The target is an immunity protein Imm33 domain-containing protein from Cobetia.

Target sequence: MVLSELQIAMCEKHDAEYKPCMLSEIAGVAIDTVGLQPIQGVRLEGVKGETGWYLWAGDYSDTDDFFKPVHLEHIDKFFPEVKSYLGLGAGYKFIIDDEGYEDVWYEGCS

Starting nanobody, numbered sequentially from its first residue: QVQLVESGGGLVQPGGSLRLSCAASGFTFSNYWMNWYRQVPGQGLEWVTSIIPAGYTFYADSVKGRFTVSRDNPKSTVSLQMNSLKPEDTGVYYCMAEIRSRNREEHWGQGTQVTVSS

Folding the sequences together gives this model.
Amino acid sequence: MVLSELQIAMCEKHDAEYKPCMLSEIAGVAIDTVGLQPIQGVRLEGVKGETGWYLWAGDYSDTDDFFKPVHLEHIDKFFPEVKSYLGLGAGYKFIIDDEGYEDVWYEGCS
Amino acid sequence: QVQLVESGGGLVQPGGSLRLSCAASGFTFSNYWMNWYRQVPGQGLEWVTSIIPAGYTFYADSVKGRFTVSRDNPKSTVSLQMNSLKPEDTGVYYCMAEIRSRNREEHWGQGTQVTVSS
């Protein structure tokens, strides 16, 4: 799902070009972390069929299947809070919590 | 108690390679975002590369394709393989560990000198 107006506004806030995802594309989602805080995301360069987004909450666990493939159309089931950030391009990262904390940044050139 | 110790710097000719290491102690390493920065004489700190807890890596354009960062969470170490070194890579390389949150944490090592010269 793409919330284009909210995503465009987030991109404008961070001087980022809008890079929307298709609902049929896959993100890596740590399903077992739903309900934890903070929620974190990073966007890598994606290949065909993949958004490049990896999303989790709380602590990272070093297990082989920590991230599960999830079609973006199902993201509301896991992390509805992230939708406005998903138009940020590869190299962007975010950390948000349920008390209004928001950190969005780019690491590729600085 | 928190400690980051860099090693592996030295003098190398242009086109050569070095492998830096950063050993961490005093904190739960696997939750930290790990970074390398460098200080070129007379300039500010320059971000070089990051590796997040999940092992995904990000690079400054100036080093992309030549440098490779990796982490070993069980051993609490980060490594930086530097290939095809150029004189402009000369500087003091610092390891930095951070938690990015409401209560942000940053920890810096003492640095290790890398000199690329004929």
């Amino acid at each position: 799902m793409v919330l284009s107006e909210l995503q465009i506004a987030m991109c404008e806030k961070h001087d980022a070009e809008y890079k929307p995802c298709m609902l049929s594309e896959i993100a890596g989602v740590a399903i077992d972390t739903v309900g934890l805080q903070p929620i974190q995301g990073v966007r890598l360069e994606g290949v065909k069929g993949e958004t490049g987004w990896y999303l989790w909450a709380g602590d990272y666990s070093d297990t082989d299947d920590f991230f599960k493939p999830v079609h973006l159309e199902h993201i509301d089931k896991f992390f509805p809070e992230v939708k406005s950030y998903l138009g940020l391009g590869a190299g962007y990262k975010f950390i948000i919590d349920d008390e209004g904390y928001e950190d969005v940044w780019y690491e590729g050139c600085s | 108690q928190v400690q980051l110790v860099e090693s592996g710097g030295g003098l190398v000719q242009p086109g050569g390679s070095l492998r830096l290491s950063c050993a961490a102690s005093g904190f739960t390493f696997s939750n930290y975002w790990m970074n390398w920065y460098r200080q070129v004489p007379g300039q500010g700190l320059e971000w070089v590369t990051s590796i997040i807890p999940a092992g995904y890596t990000f690079y400054a354009d100036s080093v992309k394709g030549r440098f490779t960062v990796s982490r070993d969470n069980p051993k609490s170490t980060v490594s930086l393989q530097m290939n095809s070194l150029k004189p402009e890579d000369t500087g003091v390389y610092y390891c930095m560990a951070e938690i990015r949150s409401r209560n942000r944490e940053e920890h810096w090592g003492q640095g290790t000198q890398v000199t690329v010269s004929s």

Every structure and every effect described here was computed from predicted models of the binding interface; nothing was measured.

Trial 1 made two replacements in the starting design, the first incumbent: Ser50 to Met and Arg100 to Tyr. Ser50, in the second binding loop, hydrogen-bonded to the target's Glu107. Arg100, in the third loop, formed a salt bridge with the target's Asp103 and lay against its Trp105. Together the replacements were predicted to render the binder less potent at binding the target than the incumbent, which stayed in place. The new side chains had no reliably modelled position. One likely factor is that methionine cannot replace serine's hydrogen bond to a charged glutamate.

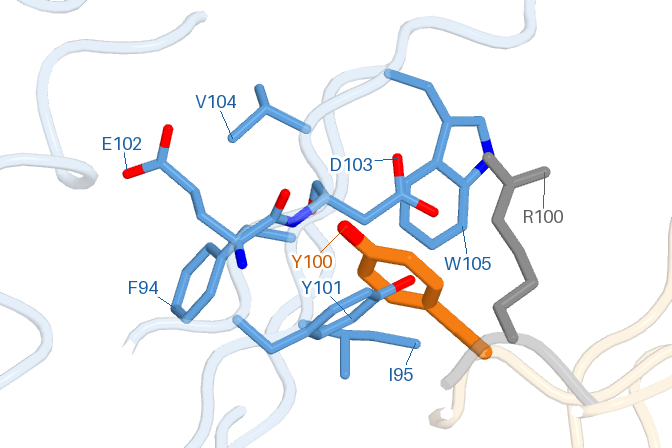
Arg100 (gray) to Tyr (orange), laid onto the earlier design's pose, with target residues including Asp103 and Trp105 in blue. These views use one predicted model apiece and draw its polar contacts as dashes; the text follows the consensus of the predictions, so the two can differ.

Trial 2 paired Tyr59 to Leu with Arg100 to Phe. Tyr59, in the second loop, made only slight contact with the target's Gly108, while Arg100 held the same salt bridge and packing as before. The predicted annotation for the pair, relative to the incumbent, was affinity-reducing. No dependable contacts emerged for Leu59 or Phe100, so the model does not show which replacement did the harm, or how.

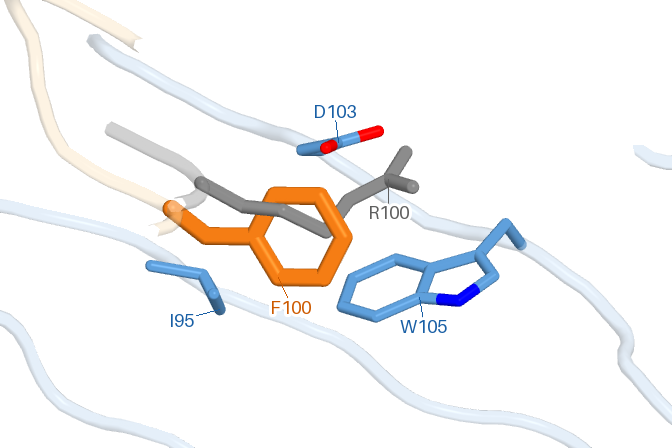
Arg100 to Phe, laid onto the earlier design's pose, near the target's Ile95, Asp103 and Trp105.

Trial 3 combined Ile52 to Leu, Pro53 to Trp and Arg100 to Leu. In the incumbent, Ile52 packed against the target's Val42, its neighbor Pro53 against Tyr60, and Arg100 against Trp105 while pairing with Asp103. For this target, the trio was predicted to be unfavorable compared with the incumbent. The modelled contacts were too uncertain to explain the loss. Leucine is close to isoleucine in size and greasiness, so the cause is not obvious from chemistry alone.

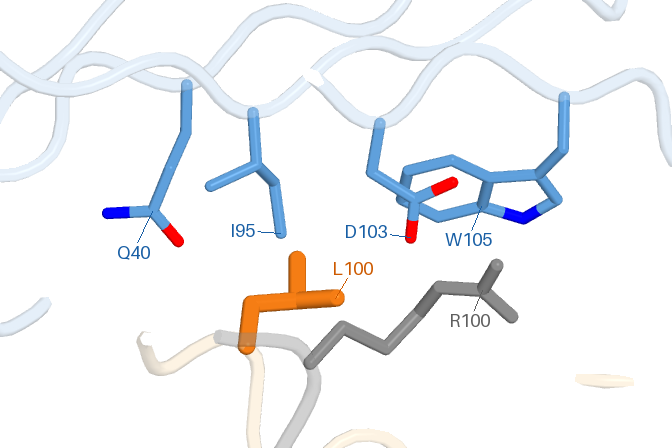
Arg100 to Leu, laid onto the earlier design's pose, near the target's Gln40, Asp103 and Trp105.

Trial 4 changed Pro53 to Lys and Phe58 to Tyr, both in the second loop. Pro53 sat on the target's Tyr60; Phe58 packed against Leu44 and Lys93. With both replacements in place, predicted binding fell below the incumbent's. Neither new side chain could be placed with confidence. Both replacements add polarity where the old residues made nonpolar contacts, which may have contributed.

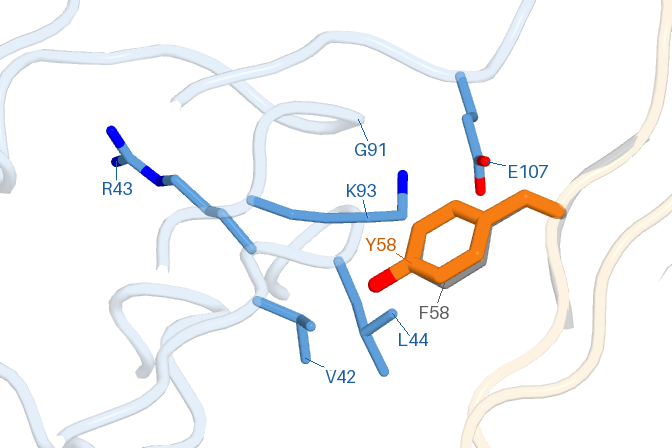
Phe58 to Tyr, laid onto the earlier design's pose, near the target's Leu44, Lys93 and Glu107.

Trial 5 brought Ala54 to Gly, Thr57 to Lys and Ile99 to Thr. Ala54 nestled against the target's Tyr60 and Phe67. Thr57, also in the second loop, and Ile99, in the third, had no steady target contact. The model suggested that this set left affinity for the target lower than the incumbent's. The new contacts were unclear, but glycine lacks the small methyl group that alanine offered to the two aromatic residues, a plausible part of the loss.

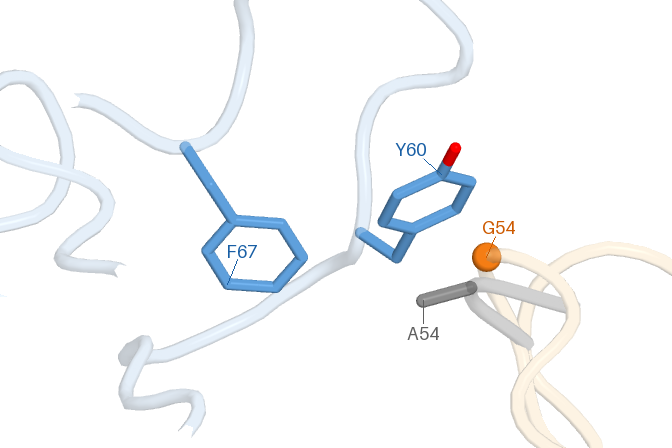
Ala54 to Gly, laid onto the earlier design's pose, beside the target's Tyr60 and Phe67.

Trial 6 tested Asn31 to Asp, Ala54 to Gly and Arg102 to Ser. Asn31, in the first loop, packed against the target's Asp59, and Ala54 touched Tyr60 and Phe67. Arg102, in the third loop, formed salt bridges with Asp97 and Glu99 and lay on Tyr101. Carrying these replacements, the binder formed a predicted interaction with the target weaker than the incumbent's. No firm new contacts could be read. Charge offers a likely reason: the set placed an acid near Asp59 and removed a positive partner for two others.

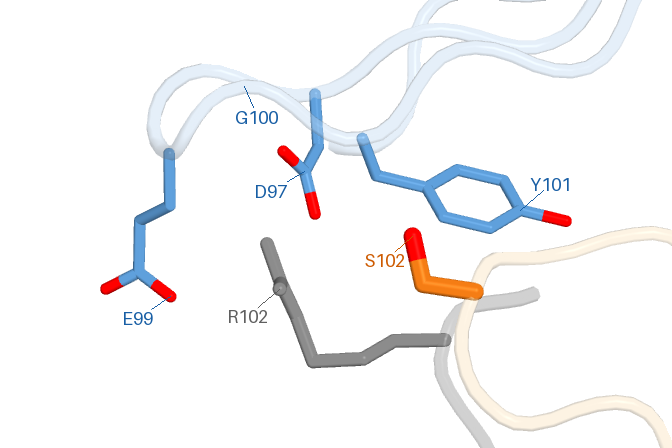
Arg102 to Ser, laid onto the earlier design's pose, near the target's Asp97, Glu99 and Tyr101.

Trial 7 joined Trp33 to Pro with Ala54 to Ile. Trp33, in the first loop, covered the target's Val42, Trp56, Lys93 and Trp105; Ala54 again met Tyr60 and Phe67. The pair was predicted to make the binder less potent at binding the target than the incumbent. The replacements' own contacts were not resolved reliably. Proline is far smaller than tryptophan and has no aromatic ring, so much of that broad contact was probably lost.

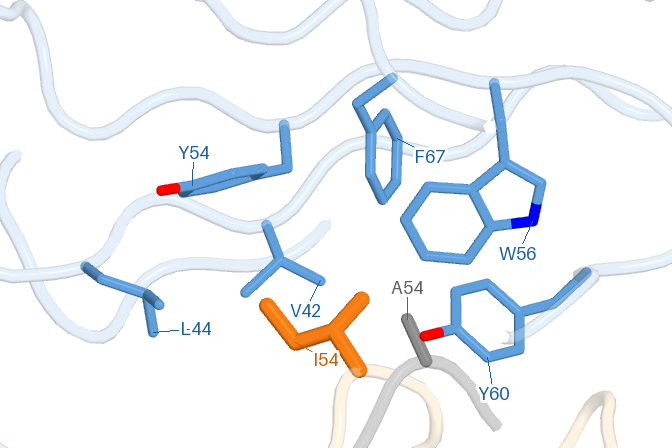
Ala54 to Ile, near the target's Tyr60, Phe67 and Val42.

Trial 8 introduced Pro53 to Ile and Arg100 to Pro. The first residue rested on the target's Tyr60; the second bridged to Asp103 and packed on Trp105. The computed annotation for this combination was affinity-reducing relative to the incumbent. Where the new side chains settled was uncertain. Proline is much shorter than arginine, so it may have reached neither of Arg100's partners.

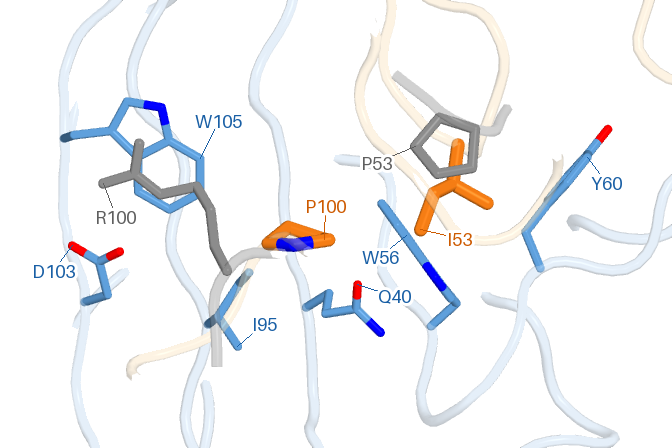
Pro53 to Ile and Arg100 to Pro, laid onto the earlier design's pose, near the target's Tyr60, Asp103 and Trp105.

Trial 9 placed leucine at two positions: Asn31 to Leu and Pro53 to Leu. Asn31 lay against the target's Asp59, and Pro53 against Tyr60. Set against the incumbent, the double replacement was predicted to be unfavorable for the target. The model gave no trustworthy new contacts. Nonpolar leucine is a poor match for a charged aspartate, which might account for some of the drop.

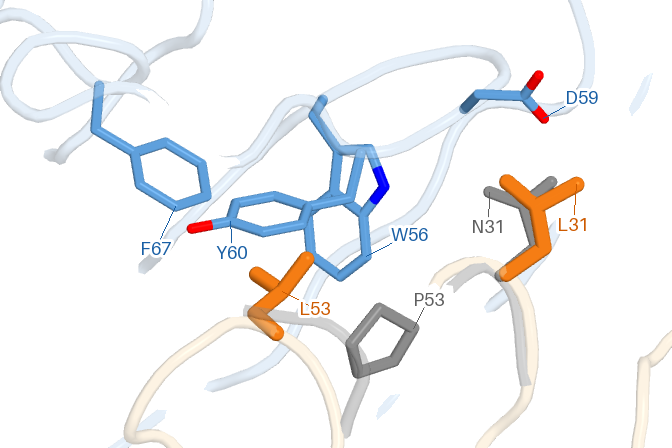
Asn31 to Leu and Pro53 to Leu, laid onto the earlier design's pose, near the target's Asp59, Tyr60 and Phe67.

Trial 10 returned to Ala54 to Gly and Thr57 to Lys, now with Asn103 to Pro in the third loop. Ala54 still packed on the target's Tyr60 and Phe67, while Thr57 and Asn103 had no steady contact. With these three in place, predicted binding dropped below the incumbent's. Again the new contacts could not be trusted. The missing methyl at position 54 may have mattered, but the trial cannot separate it from the other changes.

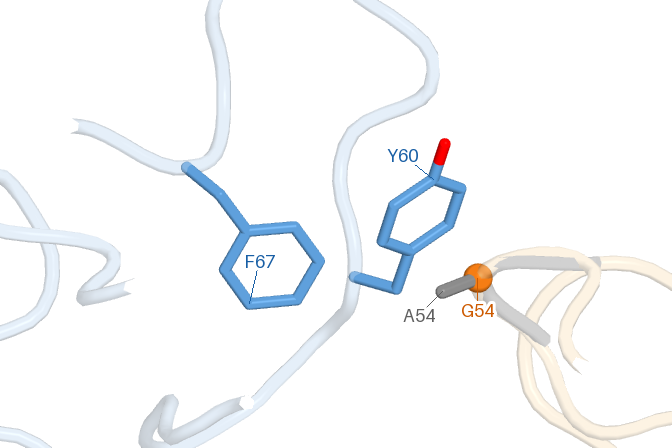
Ala54 to Gly, laid onto the earlier design's pose, with the target's Tyr60 and Phe67.

Trial 11 made Ile52 to Trp and Ser101 to Ala. Ile52 packed on the target's Val42, and Ser101, in the third loop, used its backbone to hydrogen-bond with Tyr101. The model suggested that the pair left affinity for the target lower than the incumbent's. No clear contacts replaced the old ones. Tryptophan is much bulkier than isoleucine and may have fitted poorly beside Val42. Alanine still has a backbone, so its part in the loss is less clear.

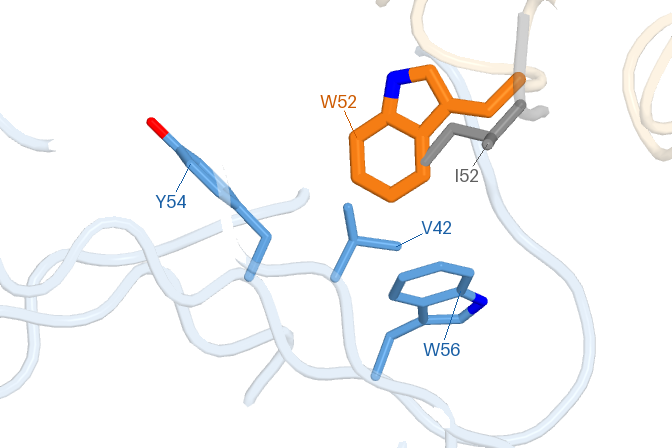
Ile52 to Trp, near the target's Val42, Tyr54 and Trp56.

Trial 12 changed two second-loop tyrosines: Tyr56 to Phe and Tyr59 to Ile. Tyr56 packed on the target's Leu44 and Tyr54, whereas Tyr59 only brushed Gly108. Carrying both, the binder formed a predicted interaction with the target stronger than the incumbent's, so both were carried forward. Phe56 now reached Val42 and Phe67 as well. Ile59 packed on Ser110 and shared a backbone-to-backbone hydrogen bond with Gly108, and the unchanged Phe58 also gained Val42. Losing tyrosine's polar hydroxyl probably suited the nonpolar surroundings of position 56.

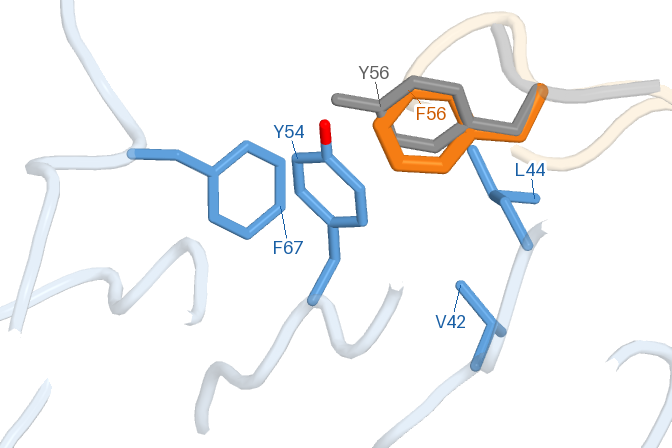
Tyr56 to Phe, near the target's Val42, Leu44, Tyr54 and Phe67.

Trial 13, built on that new incumbent, combined Pro53 to Val, Ala54 to Arg and Phe56 to Tyr. Pro53 packed on the target's Tyr60, Ala54 on Tyr60 and Phe67, and Phe56 on Val42, Leu44, Tyr54 and Phe67. The trio was predicted to render the binder far less potent at binding the target than the incumbent. The replacements had no dependable pose. Restoring a hydroxyl at 56 and putting a large, charged side chain at 54 probably both disfavored this largely nonpolar patch.

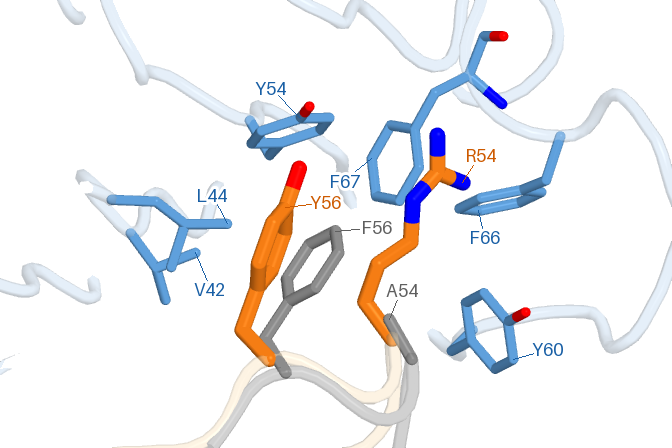
Ala54 to Arg and Phe56 to Tyr, laid onto the earlier design's pose, near the target's Val42, Tyr60 and Phe67.

Trial 14 tried Asn35 to Thr, Arg100 to Val and Ser101 to Leu. Asn35, in the first loop, had marginal contact with the target's Glu107, as Ser101 now did with Tyr101. Arg100 kept its salt bridge to Asp103 and its packing on Trp105. The predicted annotation was strongly affinity-reducing against the incumbent. New contacts remained undefined. Valine is much shorter than arginine and may have lost touch with Trp105.

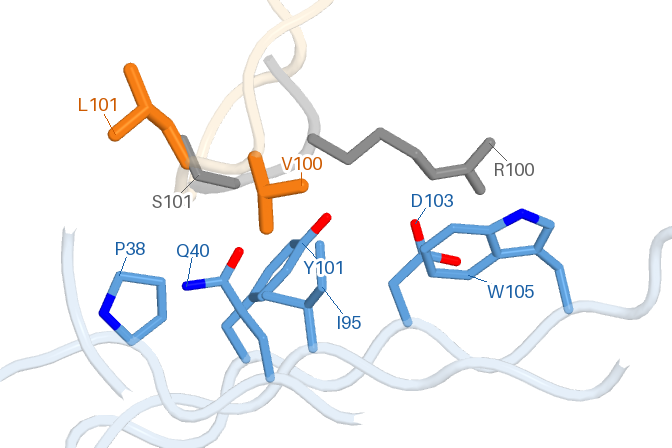
Arg100 to Val and Ser101 to Leu, laid onto the earlier design's pose, near the target's Tyr101, Asp103 and Trp105.

Trial 15 brought together Asn31 to Tyr, Ser101 to Phe and Arg102 to Asn. Asn31 packed on the target's Asp59, and Ser101 grazed Tyr101. Arg102 paired with Asp97 and Glu99, lay on Tyr101, and its side chain also hydrogen-bonded to the backbone of Glu99. For the target, this set was predicted to be highly unfavorable relative to the incumbent. Its contacts could not be assigned. Asparagine has no positive charge to offer the two acids, a likely contributor.

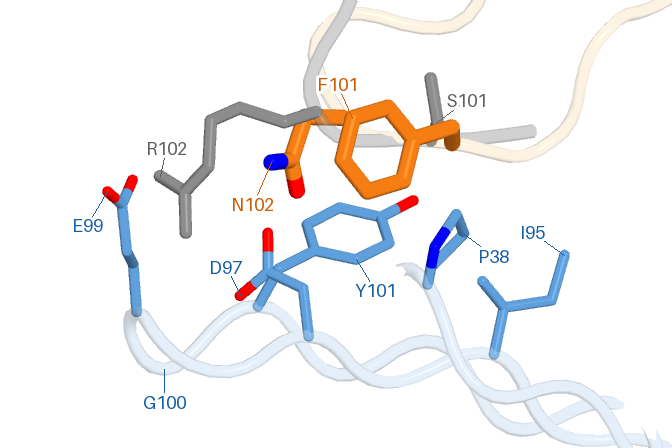
Ser101 to Phe and Arg102 to Asn, laid onto the earlier design's pose, near the target's Asp97, Glu99 and Tyr101.

Trial 16 consisted of Ser50 to Asn, Thr57 to Ile and Arg100 to Met. Ser50 hydrogen-bonded to the target's Glu107. Thr57 now hydrogen-bonded to Ser110 through both backbone and side chain, and Arg100 bridged to Asp103 while packing on Trp105. With all three in place, predicted binding rose sharply above the incumbent's, and all three were kept. Asn50 preserved the bond to Glu107, Ile57 packed on Ser110, and Met100 stayed on Trp105 without the salt bridge. Trp33 lost its contact with Trp56, and Arg102 its hydrogen bond to Glu99's backbone. Greater nonpolar character at 57 and 100 may have outweighed those losses, though the trial does not separate the three.

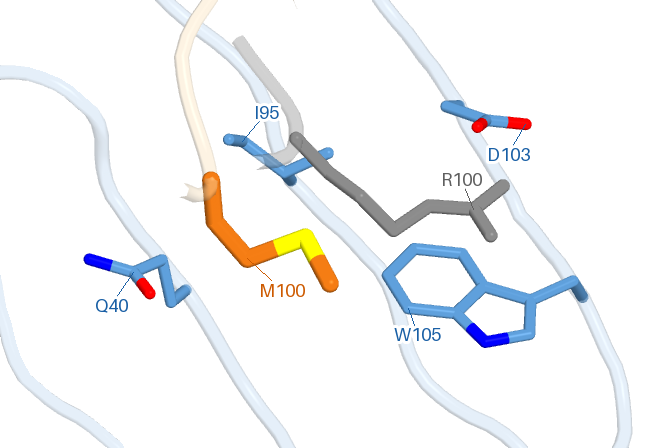
Arg100 to Met, near the target's Gln40, Ile95, Asp103 and Trp105.

This last incumbent was the best design overall, predicted to bind far more strongly than the start.

Final sequence: QVQLVESGGGLVQPGGSLRLSCAASGFTFSNYWMNWYRQVPGQGLEWVTNIIPAGFIFIADSVKGRFTVSRDNPKSTVSLQMNSLKPEDTGVYYCMAEIMSRNREEHWGQGTQVTVSS

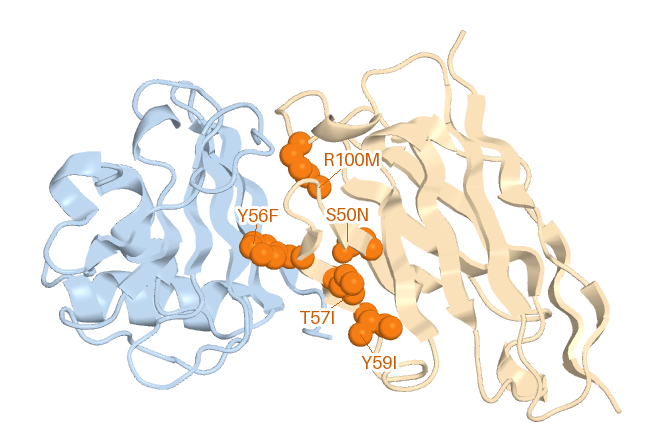
The whole final complex, with the target in pale blue, the binder in pale orange, and the side chains that differ from the start as orange spheres.

What does this target want from a binder? The predictions favor a nonpolar second loop. Phe56 and Phe58 cover the target's Val42 and Leu44, with Ile52 on Val42, while Ile57 and Ile59 pack on Ser110. Pro53 and Ala54 meet Tyr60; every substitute tried at either position fell in a predicted loss, though always alongside other changes. Trp33 adds a broad aromatic surface in the first loop.

Polar groups appear most useful opposite a specific partner. Asn50 or Ser50 can hydrogen-bond to Glu107, and Arg102 answers Asp97 and Glu99; both trials that removed that arginine were predicted to lose. At position 100, methionine did well in company, while tyrosine, phenylalanine, leucine, proline and valine all appeared in losing sets. Being nonpolar is therefore not enough there, and a long, flexible side chain that stays on Trp105 may be what helps. In the final model, Arg104 pairs with Asp103, so that acid still has a partner.

The predictions advise against adding charge or bulk at 54, placing an acid near Asp59, or giving up Arg102. Because every trial combined replacements, these remain leads to test one at a time.